How does a binder grip a surface that mixes small alanines, which offer little to hold, with long, charged arginines and flat aromatic rings? That is the problem posed by a helix and a neighbouring strand of an antibiotic biosynthesis monooxygenase from Diaphorobacter aerolatus. All structures and binding outcomes here come from computer prediction, and none has been tested in the laboratory.

Target sequence: MPAASPQFVVSQDAKRAHSATTVLVQFQVRTESREAFAKLMQSVKLNLPQVPGCLEASVFISEGQPLRYVLVEQWESAARHAAHVRALQDSGEWRAIEQHLDGAPTVEYLLEQ

Starting binder, a 93-residue minibinder: MSVLEKLVEKTKEKLIEELKKQKRDLSYSEIEYITKVSIVSVILDFMKENGIDKDNYDLLDELFEEVAESYVYEFLEDVMEGNVDKAIEKLEQ

Predicted structure:
Amino acid sequence: MPAASPQFVVSQDAKRAHSATTVLVQFQVRTESREAFAKLMQSVKLNLPQVPGCLEASVFISEGQPLRYVLVEQWESAARHAAHVRALQDSGEWRAIEQHLDGAPTVEYLLEQ
Amino acid sequence: MSVLEKLVEKTKEKLIEELKKQKRDLSYSEIEYITKVSIVSVILDFMKENGIDKDNYDLLDELFEEVAESYVYEFLEDVMEGNVDKAIEKLEQ
């Protein structure tokens, strides 16, 4: 990296420019994908906490709608979660998730009060 | 044009492109995460173009918040109010 110009100098307080966020992800799974998606979510449960910026992740299924998954994820910032989604898109893994779904995933970024 | 202004303009272009790929009505939550991923995509491309390591998370977080504060939150407010067509039209201005 050449020496940064003055225009690219990032504040030493860049960490203050972000806040921890809770990310709520929901998947409605097609019946024929039940087993495949369960295996996928086992892998996600093990691997997601190892992703840079992920602090914690829990995987739930709805008691009343057992093909609806809810992931509750803690991230150091929304940007880091978005970067993770971008990486999944680049690898094809995001589309692979979507192919198991009845409809689009939902993703909500929540700020602690 | 400053770096921030370039990032905001590229983010608008990316966001328009991504939203037009969708063939159905999108919820606020869907638009929100598409927007945030679009911001990060543009920033990561910028970092790569300038030889900055993709693992520079402090810079990523800083630029993300600056882009979001400059225009994107106004965009998301319009979407939240049910004015998706208006919000997209403003991106194109």
């Amino acid at each position: 990296m050449p020496a940064a110009s003055p225009q690219f100098v990032v504040s030493q307080d860049a960490k203050r420019a972000h806040s921890a966020t809770t990310v709520l992800v929901q998947f409605q799974v097609r019946t024929e994908s039940r087993e495949a998606f369960a295996k996928l979510m086992q892998s996600v449960k093990l691997n997601l906490p190892q992703v840079p910026g992920c602090l914690e992740a829990s995987v739930f299924i709805s008691e009343g709608q057992p093909l609806r998954y809810v992931l509750v994820e803690q991230w150091e910032s929304a940007a880091r979660h978005a970067a993770h989604v971008r990486a999944l898109q680049d690898s094809g893994e995001w589309r692979a998730i979507e192919q198991h779904l009845d409809g689009a995933p939902t993703v909500e970024y929540l700020l602690e009060q | 044009m400053s770096v921030l202004e370039k990032l905001v303009e590229k983010t608008k272009e990316k966001l328009i492109e991504e939203l037009k790929k969708q063939k159905r009505d999108l919820s606020y939550s869907e638009i929100e995460y598409i927007t945030k991923v679009s911001i990060v995509s543009v920033i990561l491309d910028f970092m790569k173009e300038n030889g900055i390591d993709k693992d520079n998370y402090d810079l990523l977080d800083e630029l993300f918040e600056e882009v979001a504060e400059s225009y994107v939150y106004e965009f998301l407010e319009d979407v939240m109010e049910g004015n998706v067509d208006k919000a997209i039209e403003k991106l194109e201005q």

The binder's second helix lies against target A79, A82, A83, V85 and R86 and reaches strand residues V107 and Y109. Its third helix meets target S77, A78, A79 and R80. Each trial mutates the template, meaning the best binder so far, and is compared with it.

What does K36Q+Y57T do to the starting binder?

Prediction: The effect is negative. In the second helix, Q36 still rests on target Y109, as the lysine does. In the third, the short T57 keeps target R80 but loses the tyrosine's reach to P52, and the binder shifts. Lost surface may contribute, though the mutations are not tested separately.

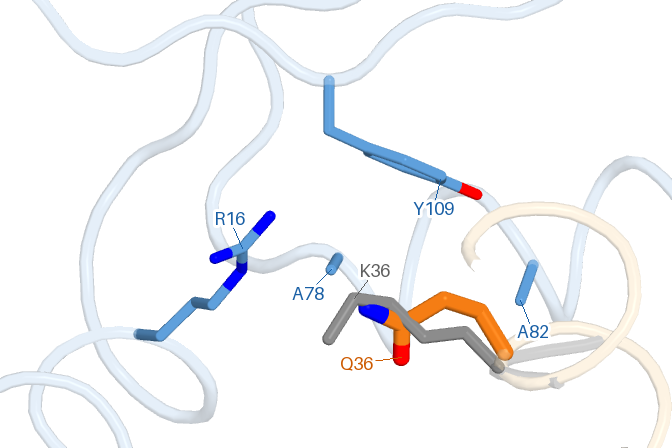
K36Q near target A78, A82 and Y109, with the old side chain gray, the new one orange and target residues blue. Throughout, dashed lines are the polar contacts of just the one model drawn; the text counts only contacts that most of the models share.

How does E32Q+K36Y fare?

Prediction: The pair is expected to give a stronger binder and becomes the template. Q32 keeps the glutamate's contact with target Y109, while Y36 touches both Y109 and A78. A broad ring plausibly bridges strand and helix better than a flexible lysine. The binder also repositions, so that D58 forms a salt bridge with target R80, L60 meets A79 and F64 meets A17. Neither mutation can claim sole credit.

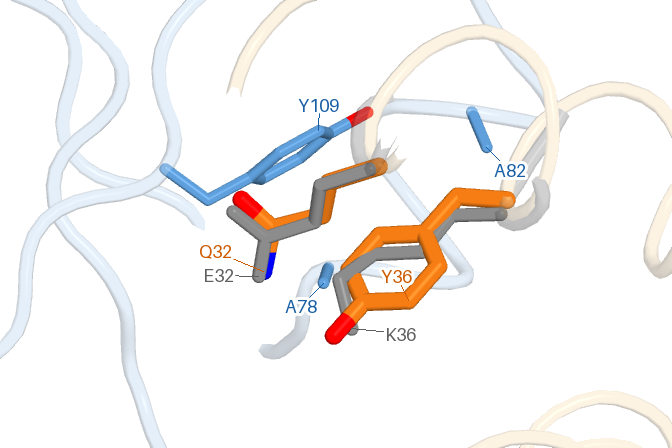
K36Y and E32Q beside target A78, A82 and Y109.

What follows from S41T+E65Y+E69D?

Prediction: Binding is predicted to weaken. Binder S41, in the second helix, hydrogen-bonds to target R86, whereas T41 only leans against it. In the third helix, Y65 settles on target A17, but the shorter D69 lets go of A14. The new contacts of binder D58 and L60 also vanish. The missing hydrogen bonds are one plausible cost.

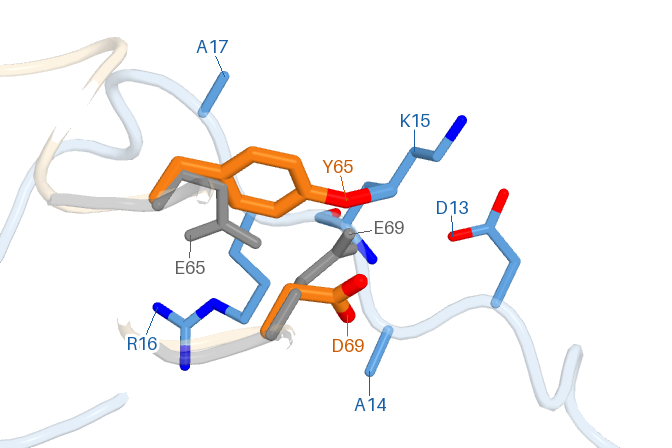
E65Y and E69D near target A14, K15 and A17.

And S41D+M80L?

Prediction: The expected result is a weaker binder. D41 trades the serine's hydrogen bonds for a salt bridge with target R86, but the binder shifts and its L44, D58 and L60 lose contacts. Binder position 80, in the fourth helix, has no lasting target contact before or after. Charge pairing alone seems not to replace the serine's fit.

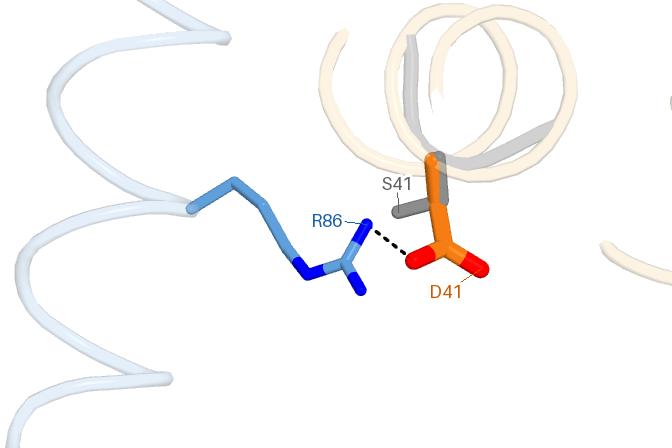
S41D beside target R86.

What is the effect of Y36M+E62Q?

Prediction: It is strongly negative. M36 holds target Y109 but not A78, and neighbouring binder Y33 also loses Y109. E62 only grazes target H18, and Q62 makes no lasting contact. Removal of the ring at 36 is therefore the likelier cause.

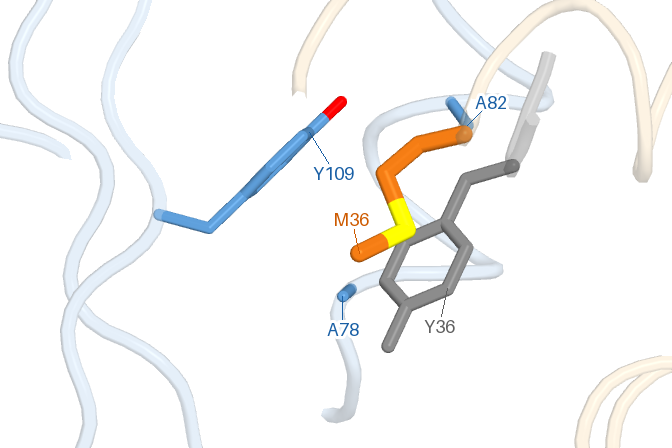
Y36M among target A78, A82 and Y109.

How does the template respond to V40T+L44F+D61E?

Prediction: Its modelled binding weakens. T40 brings a hydroxyl to the target's alanine patch and loses A79, although F44 adds A83 to its contact with R86. In the third helix, E61 keeps the hydrogen bond to target S77, but loses the salt bridge with R80 and approaches the like-charged E76. Either polarity at 40 or repulsion at 61 could contribute.

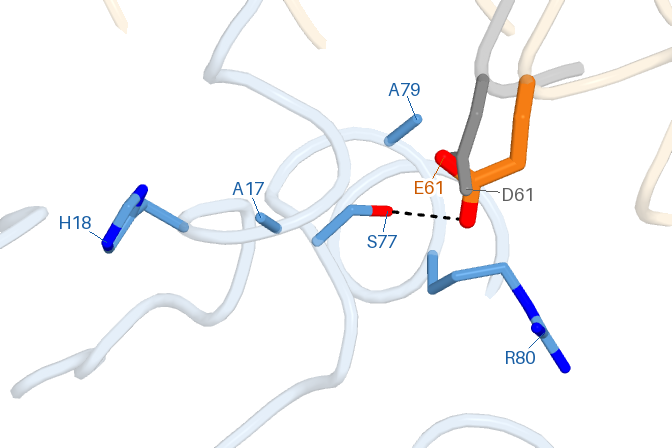
D61E near target H18, S77 and R80.

What happens with Q32Y+Y36L+E69M?

Prediction: A much weaker binder is expected. Y32 stays on target Y109, L36 keeps A78 and Y109 while adding A82, and M69 moves from A14 to V10. However, binder S41 loses a hydrogen bond to target R86, and binder D58 and D61 lose their salt bridges with R80. The extra nonpolar contact apparently does not compensate.

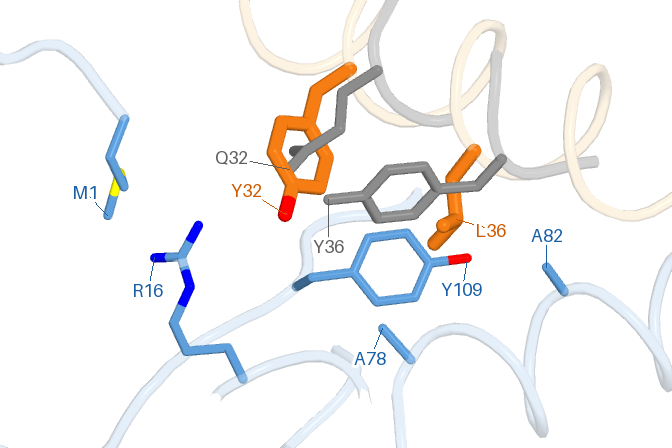
Y36L and Q32Y beside target A78, A82 and Y109.

Where does Y33E+S41Y+E65L lead?

Prediction: It leads to weaker modelled binding. E33, in the second helix, hydrogen-bonds to target Y109 but loses V85, and puts a charge beside nonpolar V107. Y41 gives up the serine's hydrogen bonds to target R86, and L65 hardly reaches the target. The binder shifts, breaking the salt bridge between its D45 and target R86. Positions 33 and 41 are both plausible causes.

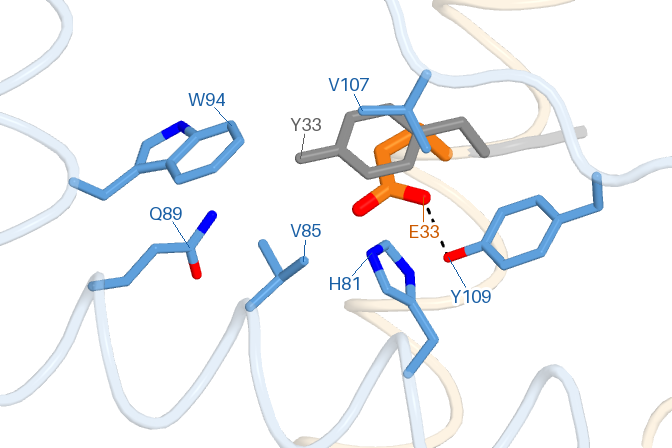
Y33E near target V85, V107 and Y109.

What about Y33F+E62K+Y71F?

Prediction: The effect is positive, and this becomes the template. F33 keeps target V85, V107 and Y109 and adds W94. Without the hydroxyl, the ring probably suits this hydrophobic cluster better. Binder K62 and loop residue F71 have no lasting target contact, though indirect effects remain possible. The gain comes despite binder L44, D58 and L60 losing contacts.

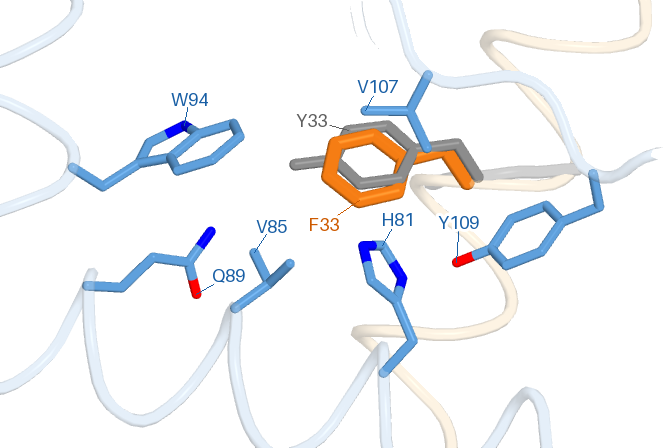
Y33F among target V85, W94, V107 and Y109.

How does Q32Y+Y36L+L44M compare?

Prediction: It is predicted to weaken binding. Y32 remains on target Y109, while L36 loses A78 and the binder shifts. M44 sits more firmly on target A83 and R86 than the leucine does. As before, moving the ring from position 36 to 32 accompanies a setback.

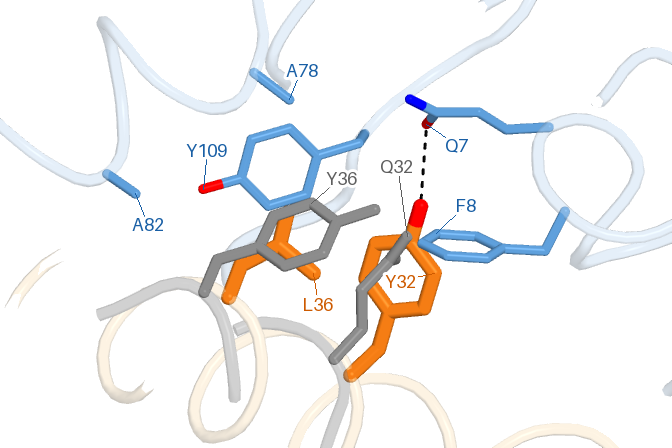
Y36L and Q32Y near target A78, A82 and Y109.

What does Y57H+D61E+Y73R change?

Prediction: Expected binding is about the same, so the template stays. H57 loses target P52 but hydrogen-bonds to R80. E61 exchanges target S77 for a hydrogen bond to H18 and a salt bridge with R80, while nearing acidic E76. R73, in the fourth helix, newly pairs with target D13. These gains may be offset by the losses, or be worth little when exposed to water.

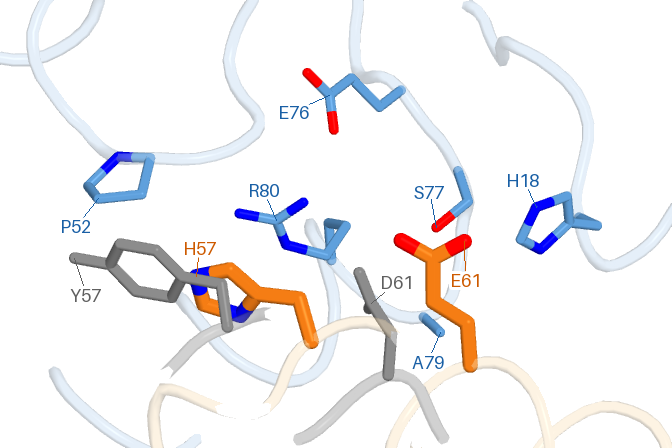
D61E and Y57H near target H18, P52, E76, S77 and R80.

What comes of F33Q+F64Y?

Prediction: The effect is negative. Of the phenylalanine's partners, Q33 retains only target V107, and binder Y36 slips off target A78. In the third helix, Y64 keeps target A79 and adds A78. Withdrawing from the hydrophobic cluster seems the likelier cost.

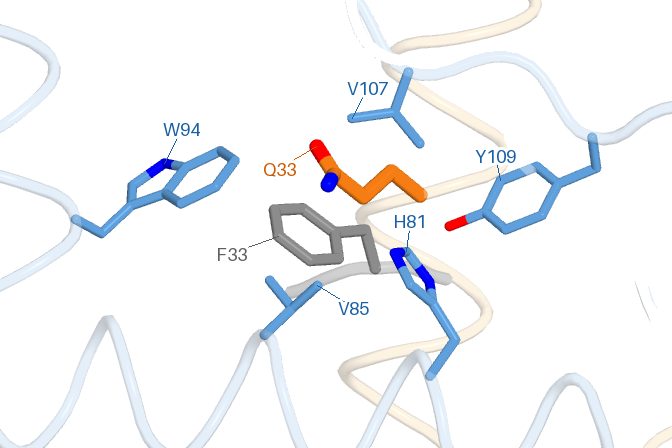
F33Q near target V85, W94, V107 and Y109.

And Y57V+D61E+Y73F?

Prediction: Modelled binding is essentially unchanged, and the mutations are not kept. V57 holds target R80 without P52, E61 preserves the hydrogen bond to S77, and F73 picks up K15. Contact with target P52 thus looks dispensable in this template.

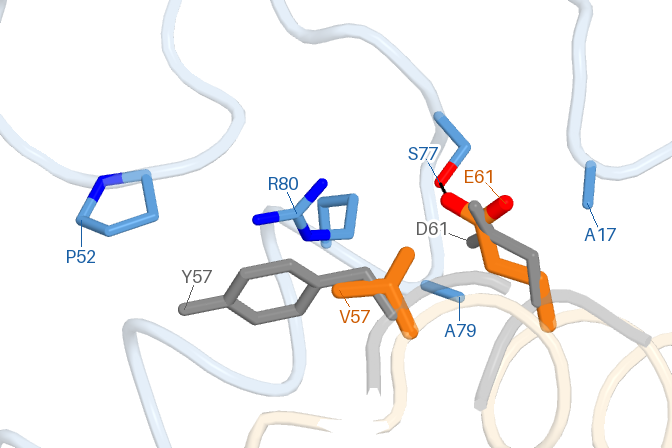
D61E and Y57V beside target P52, S77 and R80.

How does Y36K+L44F+Y73F turn out?

Prediction: The binder is expected to be weaker. K36 still touches target A78 and Y109, but binder Q32 loses Y109. F44 settles on target A83 and R86, and F73 has no lasting contact. Binder D58 and D61 regain salt bridges with target R80 to no avail. Perhaps the ring's shape at 36 matters more than simply reaching A78.

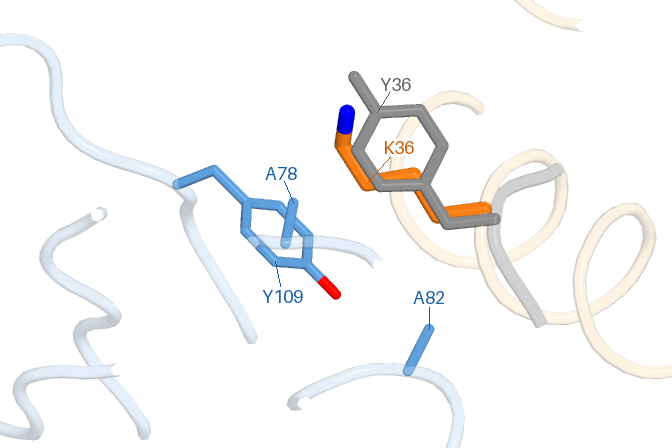
Y36K beside target A78, A82 and Y109.

What does Q32F+F64D+Y73S do?

Prediction: It is predicted to weaken binding sharply. F32 stays on target Y109, D64 stays on A79, and position 73 remains out of contact. The partners hardly change, so they explain little. Chemistry offers a possible reason, since aspartate is poorly suited to replacing a ring against an alanine's methyl group.

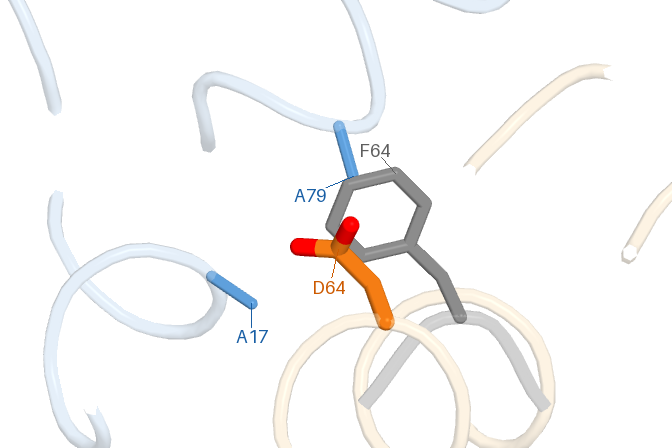
F64D near target A17 and A79.

What is the outcome of V37M+L44M?

Prediction: The effect is roughly neutral, and the template stands. In the second helix, M37 keeps target A82 and V85 and adds R86, while M44 closes in on A83 and R86. Meanwhile binder V40 loses target A79, and binder S41 no longer nestles against R86. The longer side chains seem merely to redistribute contact.

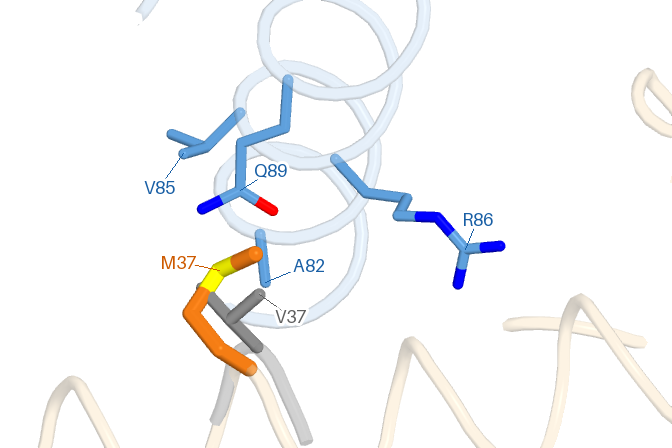
V37M beside target A82, V85 and R86.

How about S29H+V37Y+V40M?

Prediction: Weaker binding is expected. H29, early in the second helix, reaches target E108, which the serine only brushes. Y37 leaves target A82 and lies along V85, R86 and Q89, while M40 keeps the valine's alanine partners. Binder S41 loses its close fit against target R86. The added bulk may hinder snug seating of the helices.

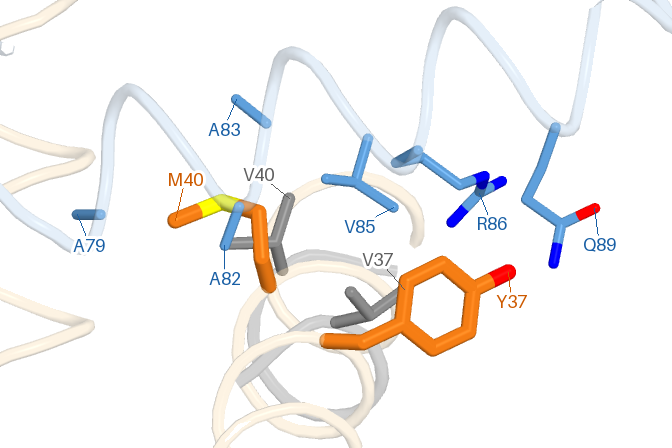
V40M and V37Y along target A79, A82, A83, V85, R86 and Q89.

What results from S29E+Q32F+F64Q?

Prediction: The effect is strongly negative. E29 brings a negative charge close to target E108, F32 stays on Y109, and polar Q64 replaces the ring on A79. Repulsion may add to the damage. Both trials combining Q32F with a polar residue at 64 fare much worse, so those changes cannot be disentangled.

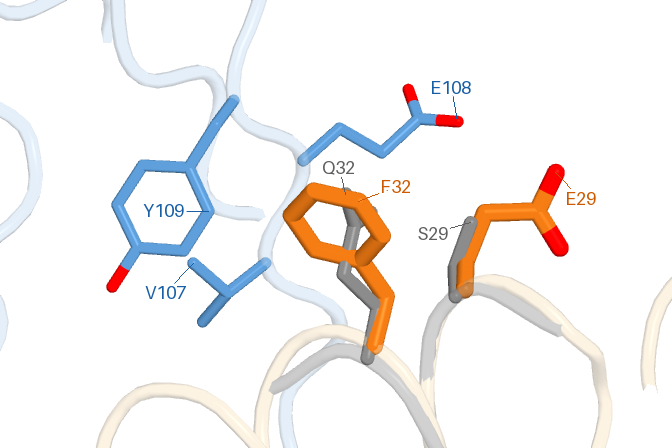
S29E and Q32F beside target V107, E108 and Y109.

What happens with F33L+L60M+D61M?

Prediction: Modelled binding weakens. L33 keeps target W94, V107 and Y109 but loses V85. M60 rests on target A79, which the leucine only skims. M61 gives up the hydrogen bond to target S77 and meets H18, hydrogen-bonding through the backbone. Less coverage at 33 and the lost bond at 61 could each contribute.

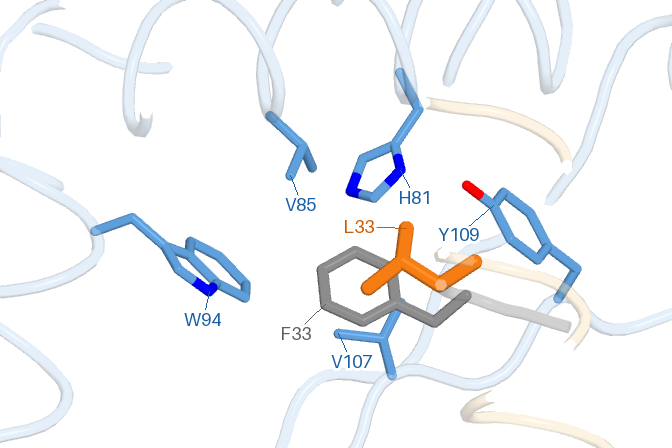
F33L among target V85, W94, V107 and Y109.

The best design overall carries E32Q+Y33F+K36Y+E62K+Y71F. It is expected to be a much stronger binder than the starting design, and its interface is predicted with confidence.

Final binder: MSVLEKLVEKTKEKLIEELKKQKRDLSYSEIQFITYVSIVSVILDFMKENGIDKDNYDLLDKLFEEVAESFVYEFLEDVMEGNVDKAIEKLEQ

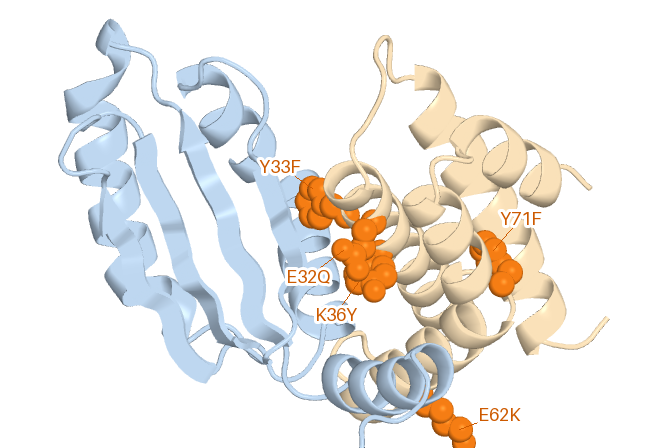
The final complex, with the target pale blue, the binder pale orange and the side chains that differ from the start as orange spheres.

What does this target want from a binder? Although every trial combines mutations, the predictions consistently favor aromatic side chains at two positions on the binder's second helix: F33 against target V85, W94, V107 and Y109, and Y36 between target A78 and Y109, with Q32 alongside. They favor modest nonpolar side chains at 37 and 40 over the target's alanine-rich helix, with methionine tolerated at 37, and serine at 41 to hydrogen-bond with target R86. On the third helix, they favor F64 against target A79 and an acidic residue at 61 near target S77 and R80, while position 57 is more forgiving.

The predictions argue against polar replacements at 33, 40 or 64, losing the ring at 36, adding one at 32 or 37, and placing an acid beside target E108. Extra salt bridges at the edges bring no reliable predicted gain.